The target was thiamine biosynthesis protein ThiS from Clostridia.

Target sequence (residues cited without a prefix): MITVNGREIDYNTGMTVIDALKAAGESADAMTLVVVDGKLLPCGQPYMEPLADGARIKLLPIISGG

Starting antibody Fv (heavy chain H:, light chain L:, each numbered sequentially): VH: EVQLVESGGGLVQPGGSLRLSCAASGFTLSDNLISWVRQAPGKGPEWVANIHASVGFIHYVDSVKGRFTISRDNAKNSLYLQMNSLRAEDTAVYYCARFDLMKTNLDYWGQGTLVTVSS VL: DIQMTQSPSSLSASVGDRVTVTCRASEFIDNNLNWYQQKPGKAPKVLIYAASSLQSGVPSRFSGSGSGTDFTLTISSLQPEDFATYYCQQSFVLPWTFGQGTKLEIK

The predicted pose of the binder on its target:
């Protein structure tokens, strides 16, 4: 089981951050910070790292001009 | 033990400049999201700016854009807030605080440093 | 920007009372709502995060509820050390914004 902003997603071996976001109906664009288990992923990097079962993903939206 | 200590506050005339410091101990500043938050006398806190130095994230509240700049000295585990073109409405206690990226709260705050902008 | 409006602005209560403070967001923020306590001359201290989760080291008499736009902080049995100003804060989108505060006074 993976969480995305607290929403539970079924874990599959080899599942990446991109896979988890798709399953949660989310996307990782340049206006969103992605945090995995408390670690901020670099902006603009591919989210291709395989997840461990139980990984916790948090999305922090960026509002420019705001 | 996690600690944040602000310094550099004082009295300054409108249009003047001041540089605040935020020194951290017990954690690496550049690997964390750090916020500047200010609080005018008798008012609620106001978020001012964020920095996560390792990933290059910096964002300011609109009222300070073009006037305030965050910089860092990773060797000293410190952040700085350069405040230019100061106005009376910038008068506040300025805090630096750590933002917990998973809980999305400000979990550790410094004691604050007072900035007074007055003729 | 998301405006946070607290109610009441102040209240007086006695030790042992049950106290309720409310916070309304001008836009949907899901559960991205924090509660802070601030005593005079001190920095704010987080009590509740994610609307209802208790921060470590915070007494269990504090609780939070709500989601979407309407949120409540409750102190189940007021203690002398609870007289302070309380702030809600949304962490959903930048700029993060705080409520104007609720001052809780002894009486």
């Amino acid at each position: 089981m993976i969480t995305v902003n607290g929403r539970e997603i079924d874990y599959n071996t080899g599942m990446t951050v991109i896979d988890a976001l798709k399953a949660a109906g989310e996307s990782a664009d340049a206006m969103t910070l992605v945090v995995v288990d408390g670690k901020l992923l670099p902006c603009g990097q591919p989210y291709m790292e395989p997840l461990a079962d139980g990984a916790r993903i948090k999305l922090l939206p960026i509002i420019s001009g705001g | 033990e996690v600690q944040l200590v602000e310094s550099g506050g004082g009295l300054v005339q409108p249009g003047g400049s001041l540089r605040l410091s935020c020194a951290a101990s017990g954690f690496t500043l550049s690997d964390n999201l750090i916020s500047w938050v200010r609080q005018a006398p008798g008012k609620g806190p106001e978020w001012v700016a964020n920095i996560h130095a390792s990933v290059g994230f910096i964002h300011y509240v609109d009222s300070v854009k073009g006037r305030f700049t965050i910089s860092r000295d990773n060797a000293k585990n410190s952040l700085y807030l350069q405040m230019n073109s100061l106005r009376a409405e910038d008068t506040a206690v300025y805090y630096c605080a750590r933002f917990d990226l998973m809980k999305t709260n400000l979990d550790y705050w410094g004691q604050g440093t007072l900035v007074t902008v007055s003729s | 920007d998301i405006q946070m409006t607290q109610s009441p602005s102040s209240l007086s209560a006695s030790v042992g009372d049950r106290v309720t403070v409310t916070c309304r967001a001008s836009e949907f923020i899901d559960n991205n709502l924090n509660w802070y306590q601030q005593k005079p001359g001190k920095a704010p201290k987080v009590l509740i995060y994610a609307a209802s989760s208790l921060q470590s080291g915070v007494p269990s008499r504090f609780s939070g509820s709500g989601s979407g736009t309407d949120f409540t902080l409750t102190i189940s049995s007021l203690q002398p050390e609870d007289f302070a100003t309380y702030y809600c804060q949304q962490s959903f989108v930048l700029p993060w914004t705080f409520g104007q505060g609720t001052k809780l006074e002894i009486k």

All structures and all effects on binding described here were computed by a predictive model, not measured.

## Variant 1

Predicted affinity following H:V55->N + H:L101->K + H:M102->L was much lower than for the starting design, which served as the first baseline. In that design, H:V55 of CDR-H2 lay against L40 and P42. In CDR-H3, H:L101 met V35, and H:M102 reached across V35, D37, G38, R56 and K58. The variant could not be placed reliably on the target. Polar and charged groups may have been poorly suited to the hydrophobic partners of H:55 and H:101, although no single substitution could be blamed.

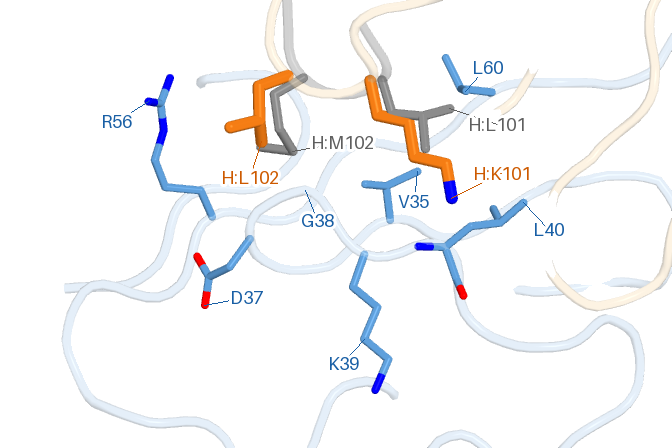
H:M102->L and H:L101->K laid onto the earlier pose near V35, G38, L40 and R56, with old side chains in gray, new ones in orange and target residues in blue. In every panel, a dashed line is a polar contact in that particular model; the text goes by what most predictions agree on, which may be fewer bonds.

## Variant 2

With L:L94->I + L:P95->Q in CDR-L3, binding was expected to increase greatly relative to the baseline. L:L94 had only grazed P61 and I63, whereas L:I94 rested against L33 and I62 and formed a main-chain hydrogen bond with P61. Neither residue at L:95 made a persistent target contact. Removing the conformational restraint of proline may have let the loop settle along the target backbone, but this variant alone did not separate the two substitutions. Both were carried forward.

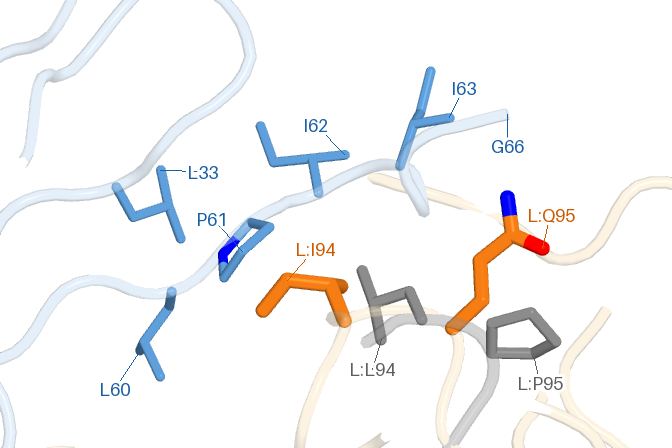
L:L94->I and L:P95->Q with target residues L33, P61, I62 and I63.

## Variant 3

Per the model, H:F57->L + H:L101->M probably lowered affinity for the target. H:F57 in CDR-H2 had bridged L33 and I62, but the smaller leucine retained only L33. H:M101 kept the contact with V35 and extended to L40 and L60. The wider reach of methionine may have failed to offset the lost aromatic surface, and the baseline was retained.

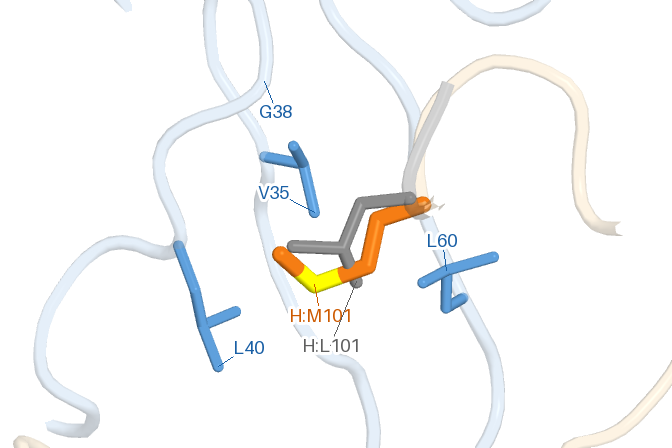
H:L101->M with target residues V35, G38, L40 and L60.

## Variant 4

L:I94->L gave a binder predicted to be on par with the baseline. The restored leucine behaved like isoleucine, contacting L33 and I62 and keeping the main-chain hydrogen bond with P61. Because this variant differed from the starting design only by L:P95->Q, it pointed to proline replacement as the main source of the earlier gain. L:I94 stayed in the baseline.

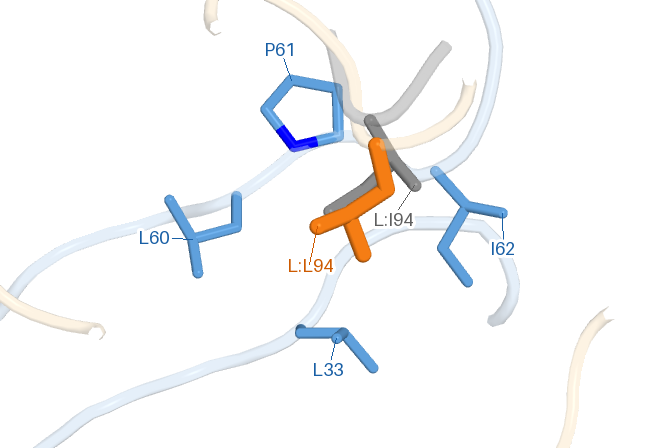
L:I94->L with target residues L33, L60, P61 and I62.

## Variant 5

After H:F57->I + H:H59->I, computed affinity was lower. H:I57 kept L33 and picked up C43 but lost I62, while H:I59 contacted I62 just as histidine did in the baseline. As in variant 3, an aliphatic residue at H:57 failed to span L33 and I62, suggesting that the broad phenyl ring suited this site. A cost from losing histidine could not be excluded, and neither substitution was kept.

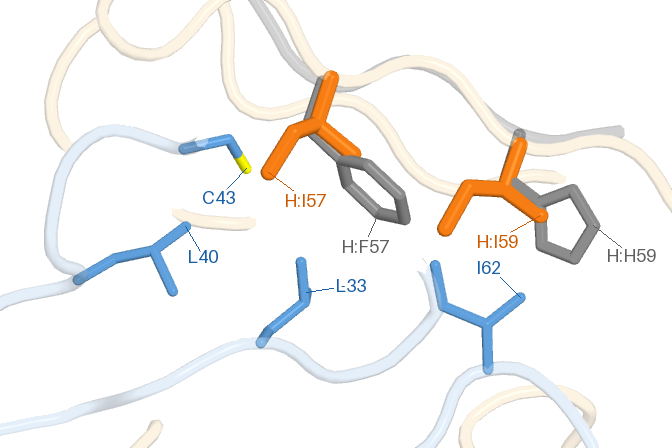
H:F57->I and H:H59->I with target residues L33, L40, C43 and I62.

## Variant 6

Once L:W96->L was introduced, binding was expected to increase relative to the baseline. Neither side chain at this CDR-L3 position engaged the target consistently, so the effect appeared indirect. L:Q95 gained a main-chain hydrogen bond with I62, and the framework residue L:I2 came to rest on S64, while H:T104 lost its packing against K58. Removing the bulky indole may have let CDR-L3 align more closely with the target backbone. This variant became the baseline.

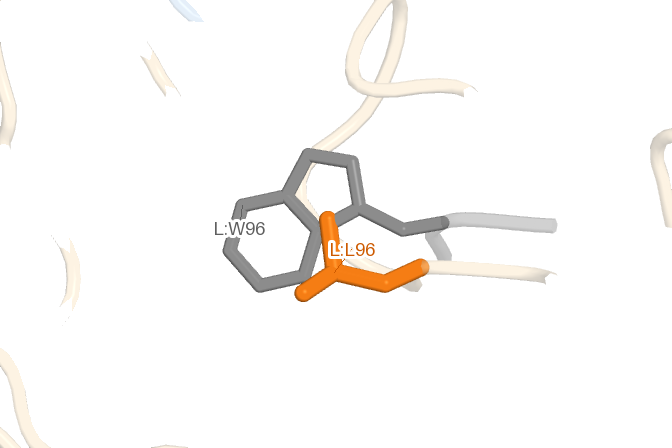
L:W96->L, with no target residue close enough to be drawn.

## Variant 7

The model indicated that H:L101->N + H:T104->V probably reduced affinity. H:N101 remained against V35 and added a hydrogen bond to the backbone of G38, and H:V104, like threonine, only brushed K58 and L60. Elsewhere, H:F57 gained C43 and H:M102 lost V35. The new hydrogen bond may not have repaid the cost of placing an amide on a hydrophobic surface. The pair was not adopted.

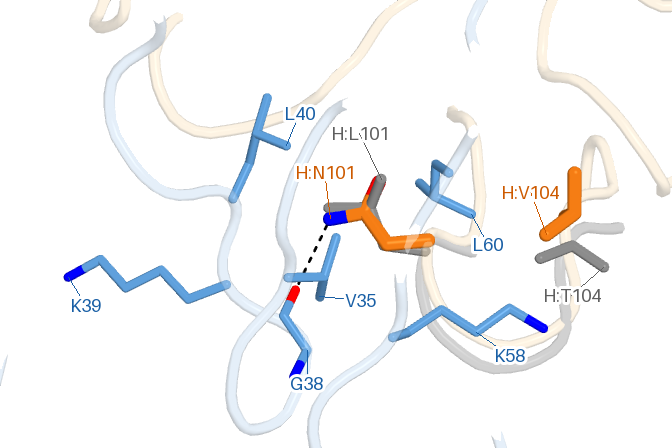
H:L101->N and H:T104->V with target residues V35, G38, K58 and L60.

## Variant 8

H:V55->M yielded what was likely, by prediction, a poorer binder than the baseline. Valine had contacted both L40 and P42, whereas methionine held only L40. L:N32 gained a hydrogen bond to K58, but L:Q95 lost its contact with I63. Since both side chains are nonpolar, shape was the more plausible cause, with compact, branched valine fitting this target loop better than a long, flexible chain. H:V55 was retained.

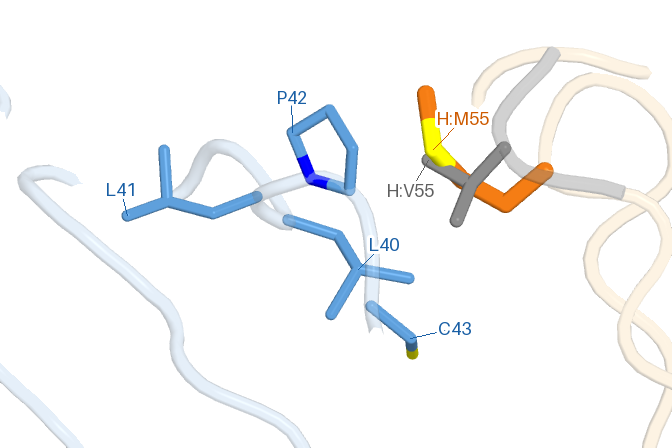
H:V55->M with target residues L40, L41, P42 and C43.

## Variant 9

Modelled affinity following L:F92->D + L:I94->A + L:Q95->S was higher. L:D92 was marginal to the interface, as phenylalanine had been. L:A94 gave up the contacts of isoleucine with L33 and I62 but kept L60 and the main-chain hydrogen bond with P61. L:S95 lost the contact of glutamine with I63, preserved the main-chain bond with I62 and added a further hydrogen bond to the I62 backbone, presumably through its hydroxyl.

In CDR-H3, H:F99 and H:T104 now both pressed against L60. Smaller side chains in CDR-L3 may have allowed a closer approach, although individual contributions were not resolved. All three substitutions entered the baseline.

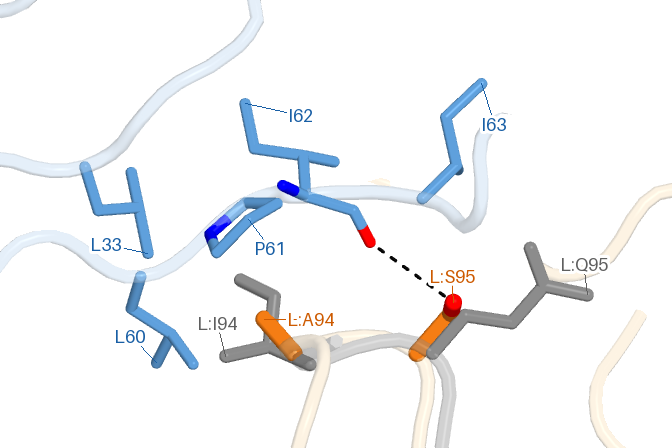
L:I94->A and L:Q95->S with target residues L33, L60, P61, I62 and I63.

## Variant 10

With L:D92->Y + L:V93->A, binding was expected to decrease relative to the baseline. Aspartate had only skimmed L60 and P61, while tyrosine lay against P61 and S64. L:A93 kept the same partners as valine, namely P61, I63 and S64. The contacts did not explain the decline, although alanine would be expected to bury less of this largely nonpolar surface. Both substitutions were discarded.

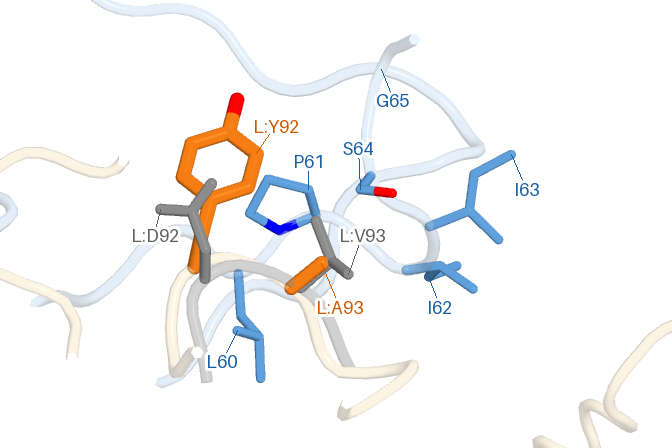
L:V93->A and L:D92->Y with target residues L60, P61, I63 and S64.

## Variant 11

According to the model, H:F57->E + H:L101->Y + L:A94->F probably lowered affinity sharply. In the baseline, H:F57 covered L33 and I62, H:L101 covered V35 and L40, and L:A94 sat against L60 while bonding to the P61 backbone. No dependable binding mode emerged for the variant. A carboxylate facing hydrophobic residues and crowding by either new ring were all plausible causes. The baseline was unchanged.

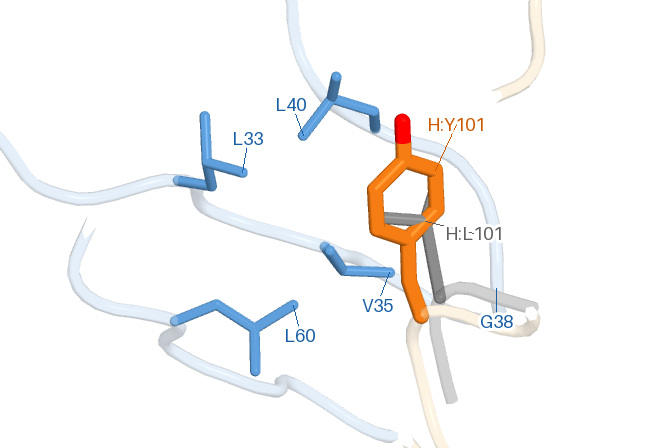
H:L101->Y with target residues L33, V35, L40 and L60.

## Variant 12

H:F99->N produced a binder predicted to be much poorer than the baseline. The phenyl ring had rested on L60, in a target strand, whereas asparagine made no lasting contact with the target. This single substitution suggested that a large nonpolar group was needed here to cover L60, and perhaps also to support the shape of CDR-H3. H:F99 was kept.

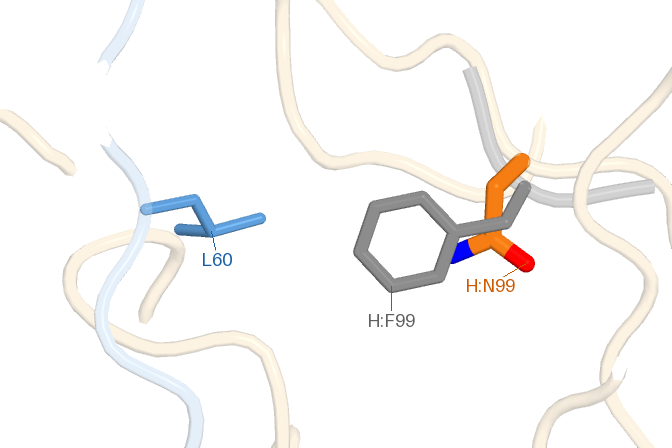
H:F99->N with target residue L60.

## Variant 13

Predicted affinity after L:A94->K was far lower. Alanine had combined a contact with L60 and a main-chain hydrogen bond to P61, but the lysine variant could not be positioned with confidence. Leucine and isoleucine had been accommodated here in earlier backgrounds, so size alone was an unlikely explanation. Burying a charge among L33, L60 and I62 was the more probable difficulty, and alanine was retained.

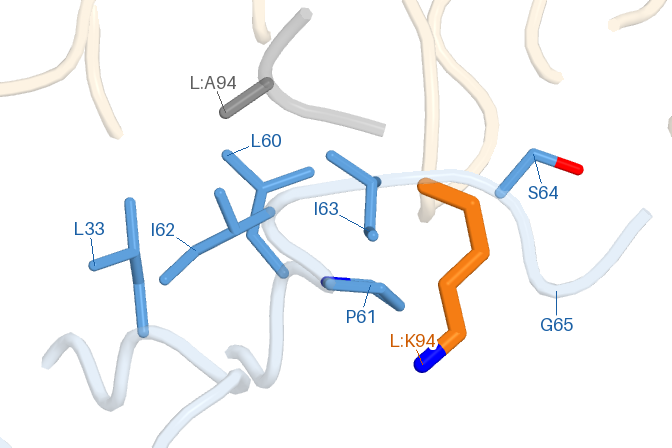
L:A94->K laid onto the earlier pose near L33, L60, P61 and I62.

## Variant 14

Once L:S91->D + L:S95->M was applied, binding was expected to fall steeply relative to the baseline. L:S91 had lightly touched L60, and L:S95 had been hydrogen bonded to the I62 backbone, but neither replacement held a stable target contact. The binder shifted on the target: L:A94 gained I62, H:H59 lost it, and H:F99 and H:T104 both left L60. Either a charge near L60 or the loss of serine at L:95 could have displaced the loop. The variant was set aside.

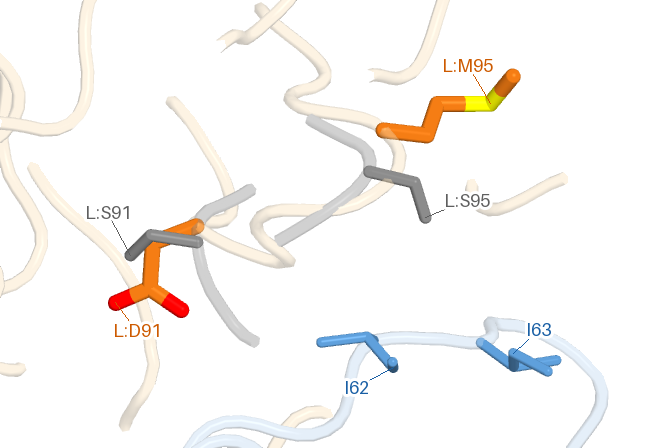
L:S95->M and L:S91->D with target residues I62 and I63.

## Variant 15

Per the model, H:L101->D + L:S95->Y probably weakened binding substantially. The substitutions replaced the leucine covering V35 and L40 and the serine bonded to I62, and no credible complex was obtained. Aspartate would be costly to bury against aliphatic side chains, and tyrosine may have been too bulky for close backbone pairing. Their effects could not be separated, and neither was carried forward.

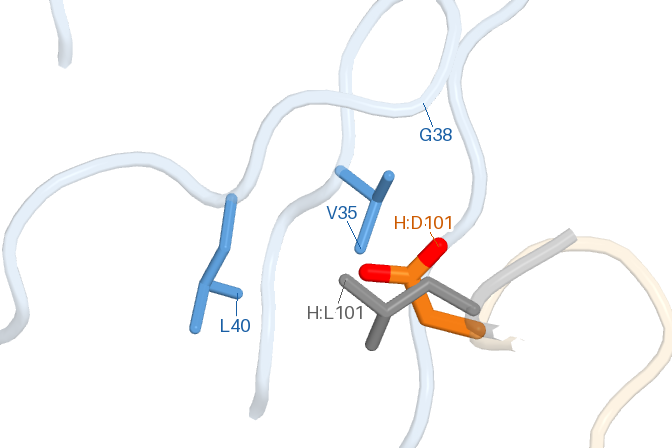
H:L101->D with target residues V35, G38 and L40.

## Variant 16

H:V55->F + L:D92->K + L:S95->L gave a binder predicted to be far poorer than the baseline. H:F55 contacted L40, L41 and P42, as valine did, and L:K92 remained peripheral near L60 and P61. L:L95 kept the main-chain bond with I62 and lay against I62 and I63, but lacked the additional hydrogen bond of serine. That loss, the added bulk or the charge reversal may have contributed, though the largely preserved contacts did not account for so large a decline. The baseline stood.

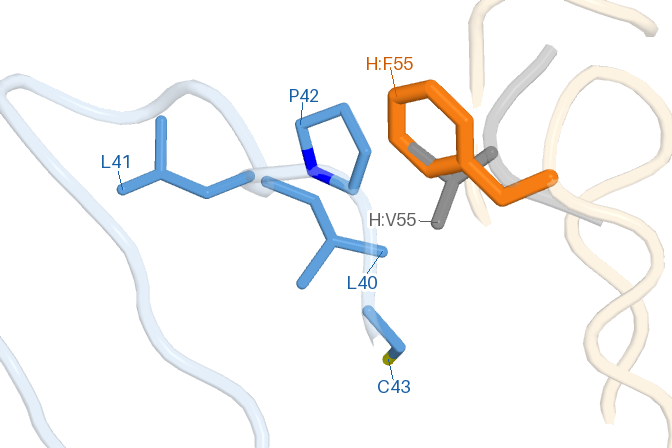
H:V55->F with target residues L40, L41, P42 and C43.

## Variant 17

Computed affinity following H:L101->S was lower. Leucine had spanned V35 and L40, whereas serine reached only V35. Made alone, this substitution supported the inference that H:101 needed enough nonpolar surface to cover this patch, in keeping with the earlier variants carrying polar or charged residues there. Leucine was retained.

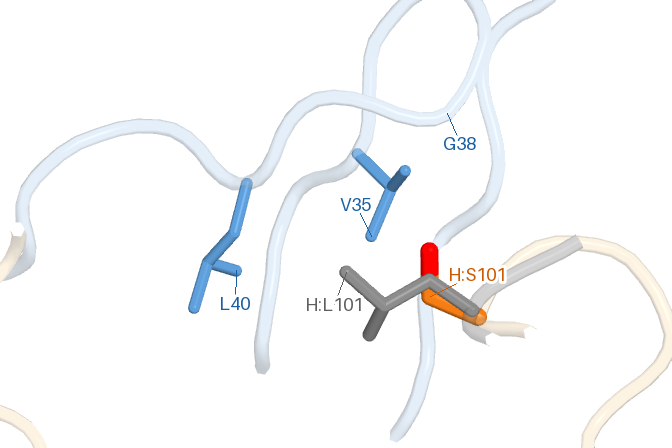
H:L101->S with target residues V35, G38 and L40.

## Final design and interface preferences

The best design overall was variant 9, which had a confidently modelled interface and was predicted to bind much more strongly than the starting Fv. It carried L:F92->D + L:L94->A + L:P95->S + L:W96->L, all in CDR-L3, with the heavy chain unchanged.

Final sequence: VH: EVQLVESGGGLVQPGGSLRLSCAASGFTLSDNLISWVRQAPGKGPEWVANIHASVGFIHYVDSVKGRFTISRDNAKNSLYLQMNSLRAEDTAVYYCARFDLMKTNLDYWGQGTLVTVSS VL: DIQMTQSPSSLSASVGDRVTVTCRASEFIDNNLNWYQQKPGKAPKVLIYAASSLQSGVPSRFSGSGSGTDFTLTISSLQPEDFATYYCQQSDVASLTFGQGTKLEIK

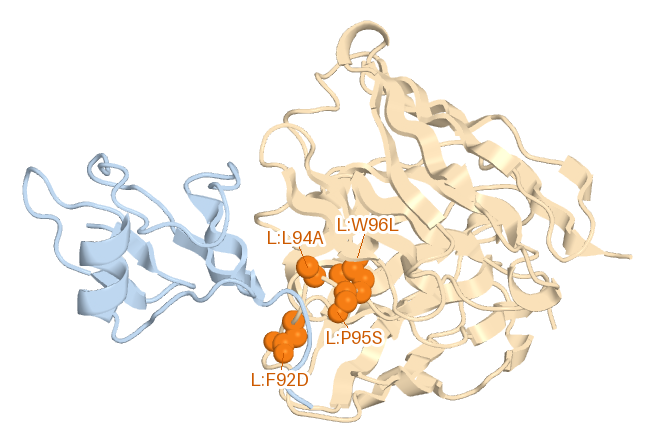
The final complex, with the target in pale blue, the binder in pale orange and side chains differing from the start as orange spheres.

The predictions favored a binder that paired with the target backbone at P61 and I62 while covering the neighboring hydrophobic surface. In CDR-L3, this meant a nonpolar residue at L:94, with alanine sufficient, and a residue other than proline at L:95, where serine offered an additional hydrogen bond. Leucine was preferred to tryptophan at L:96, and the favored designs kept L:V93 against P61, I63 and S64.

In the heavy chain, the predictions favored compact valine at H:55 against L40 to P42, phenylalanine at H:99 on L60, and leucine at H:101 across V35 and L40. Phenylalanine at H:57, bridging L33 and I62, also appeared preferable, although it was never replaced alone. H:H52 on L40, H:H59 on I62, H:T104 on L60, L:I2 on S64 and H:M102, which spanned V35, G38, R56 and K58, completed the interface without being individually tested.

The model disfavored charge at L:94, small polar residues at H:99 or H:101, and methionine at H:55. On the weaker evidence of combined substitutions, it also disfavored charge at H:57, H:101 or L:91 and large hydrophobic replacements for L:S95. Added contacts did not by themselves improve predicted binding, which appeared to depend more on close backbone pairing and well-fitted nonpolar side chains.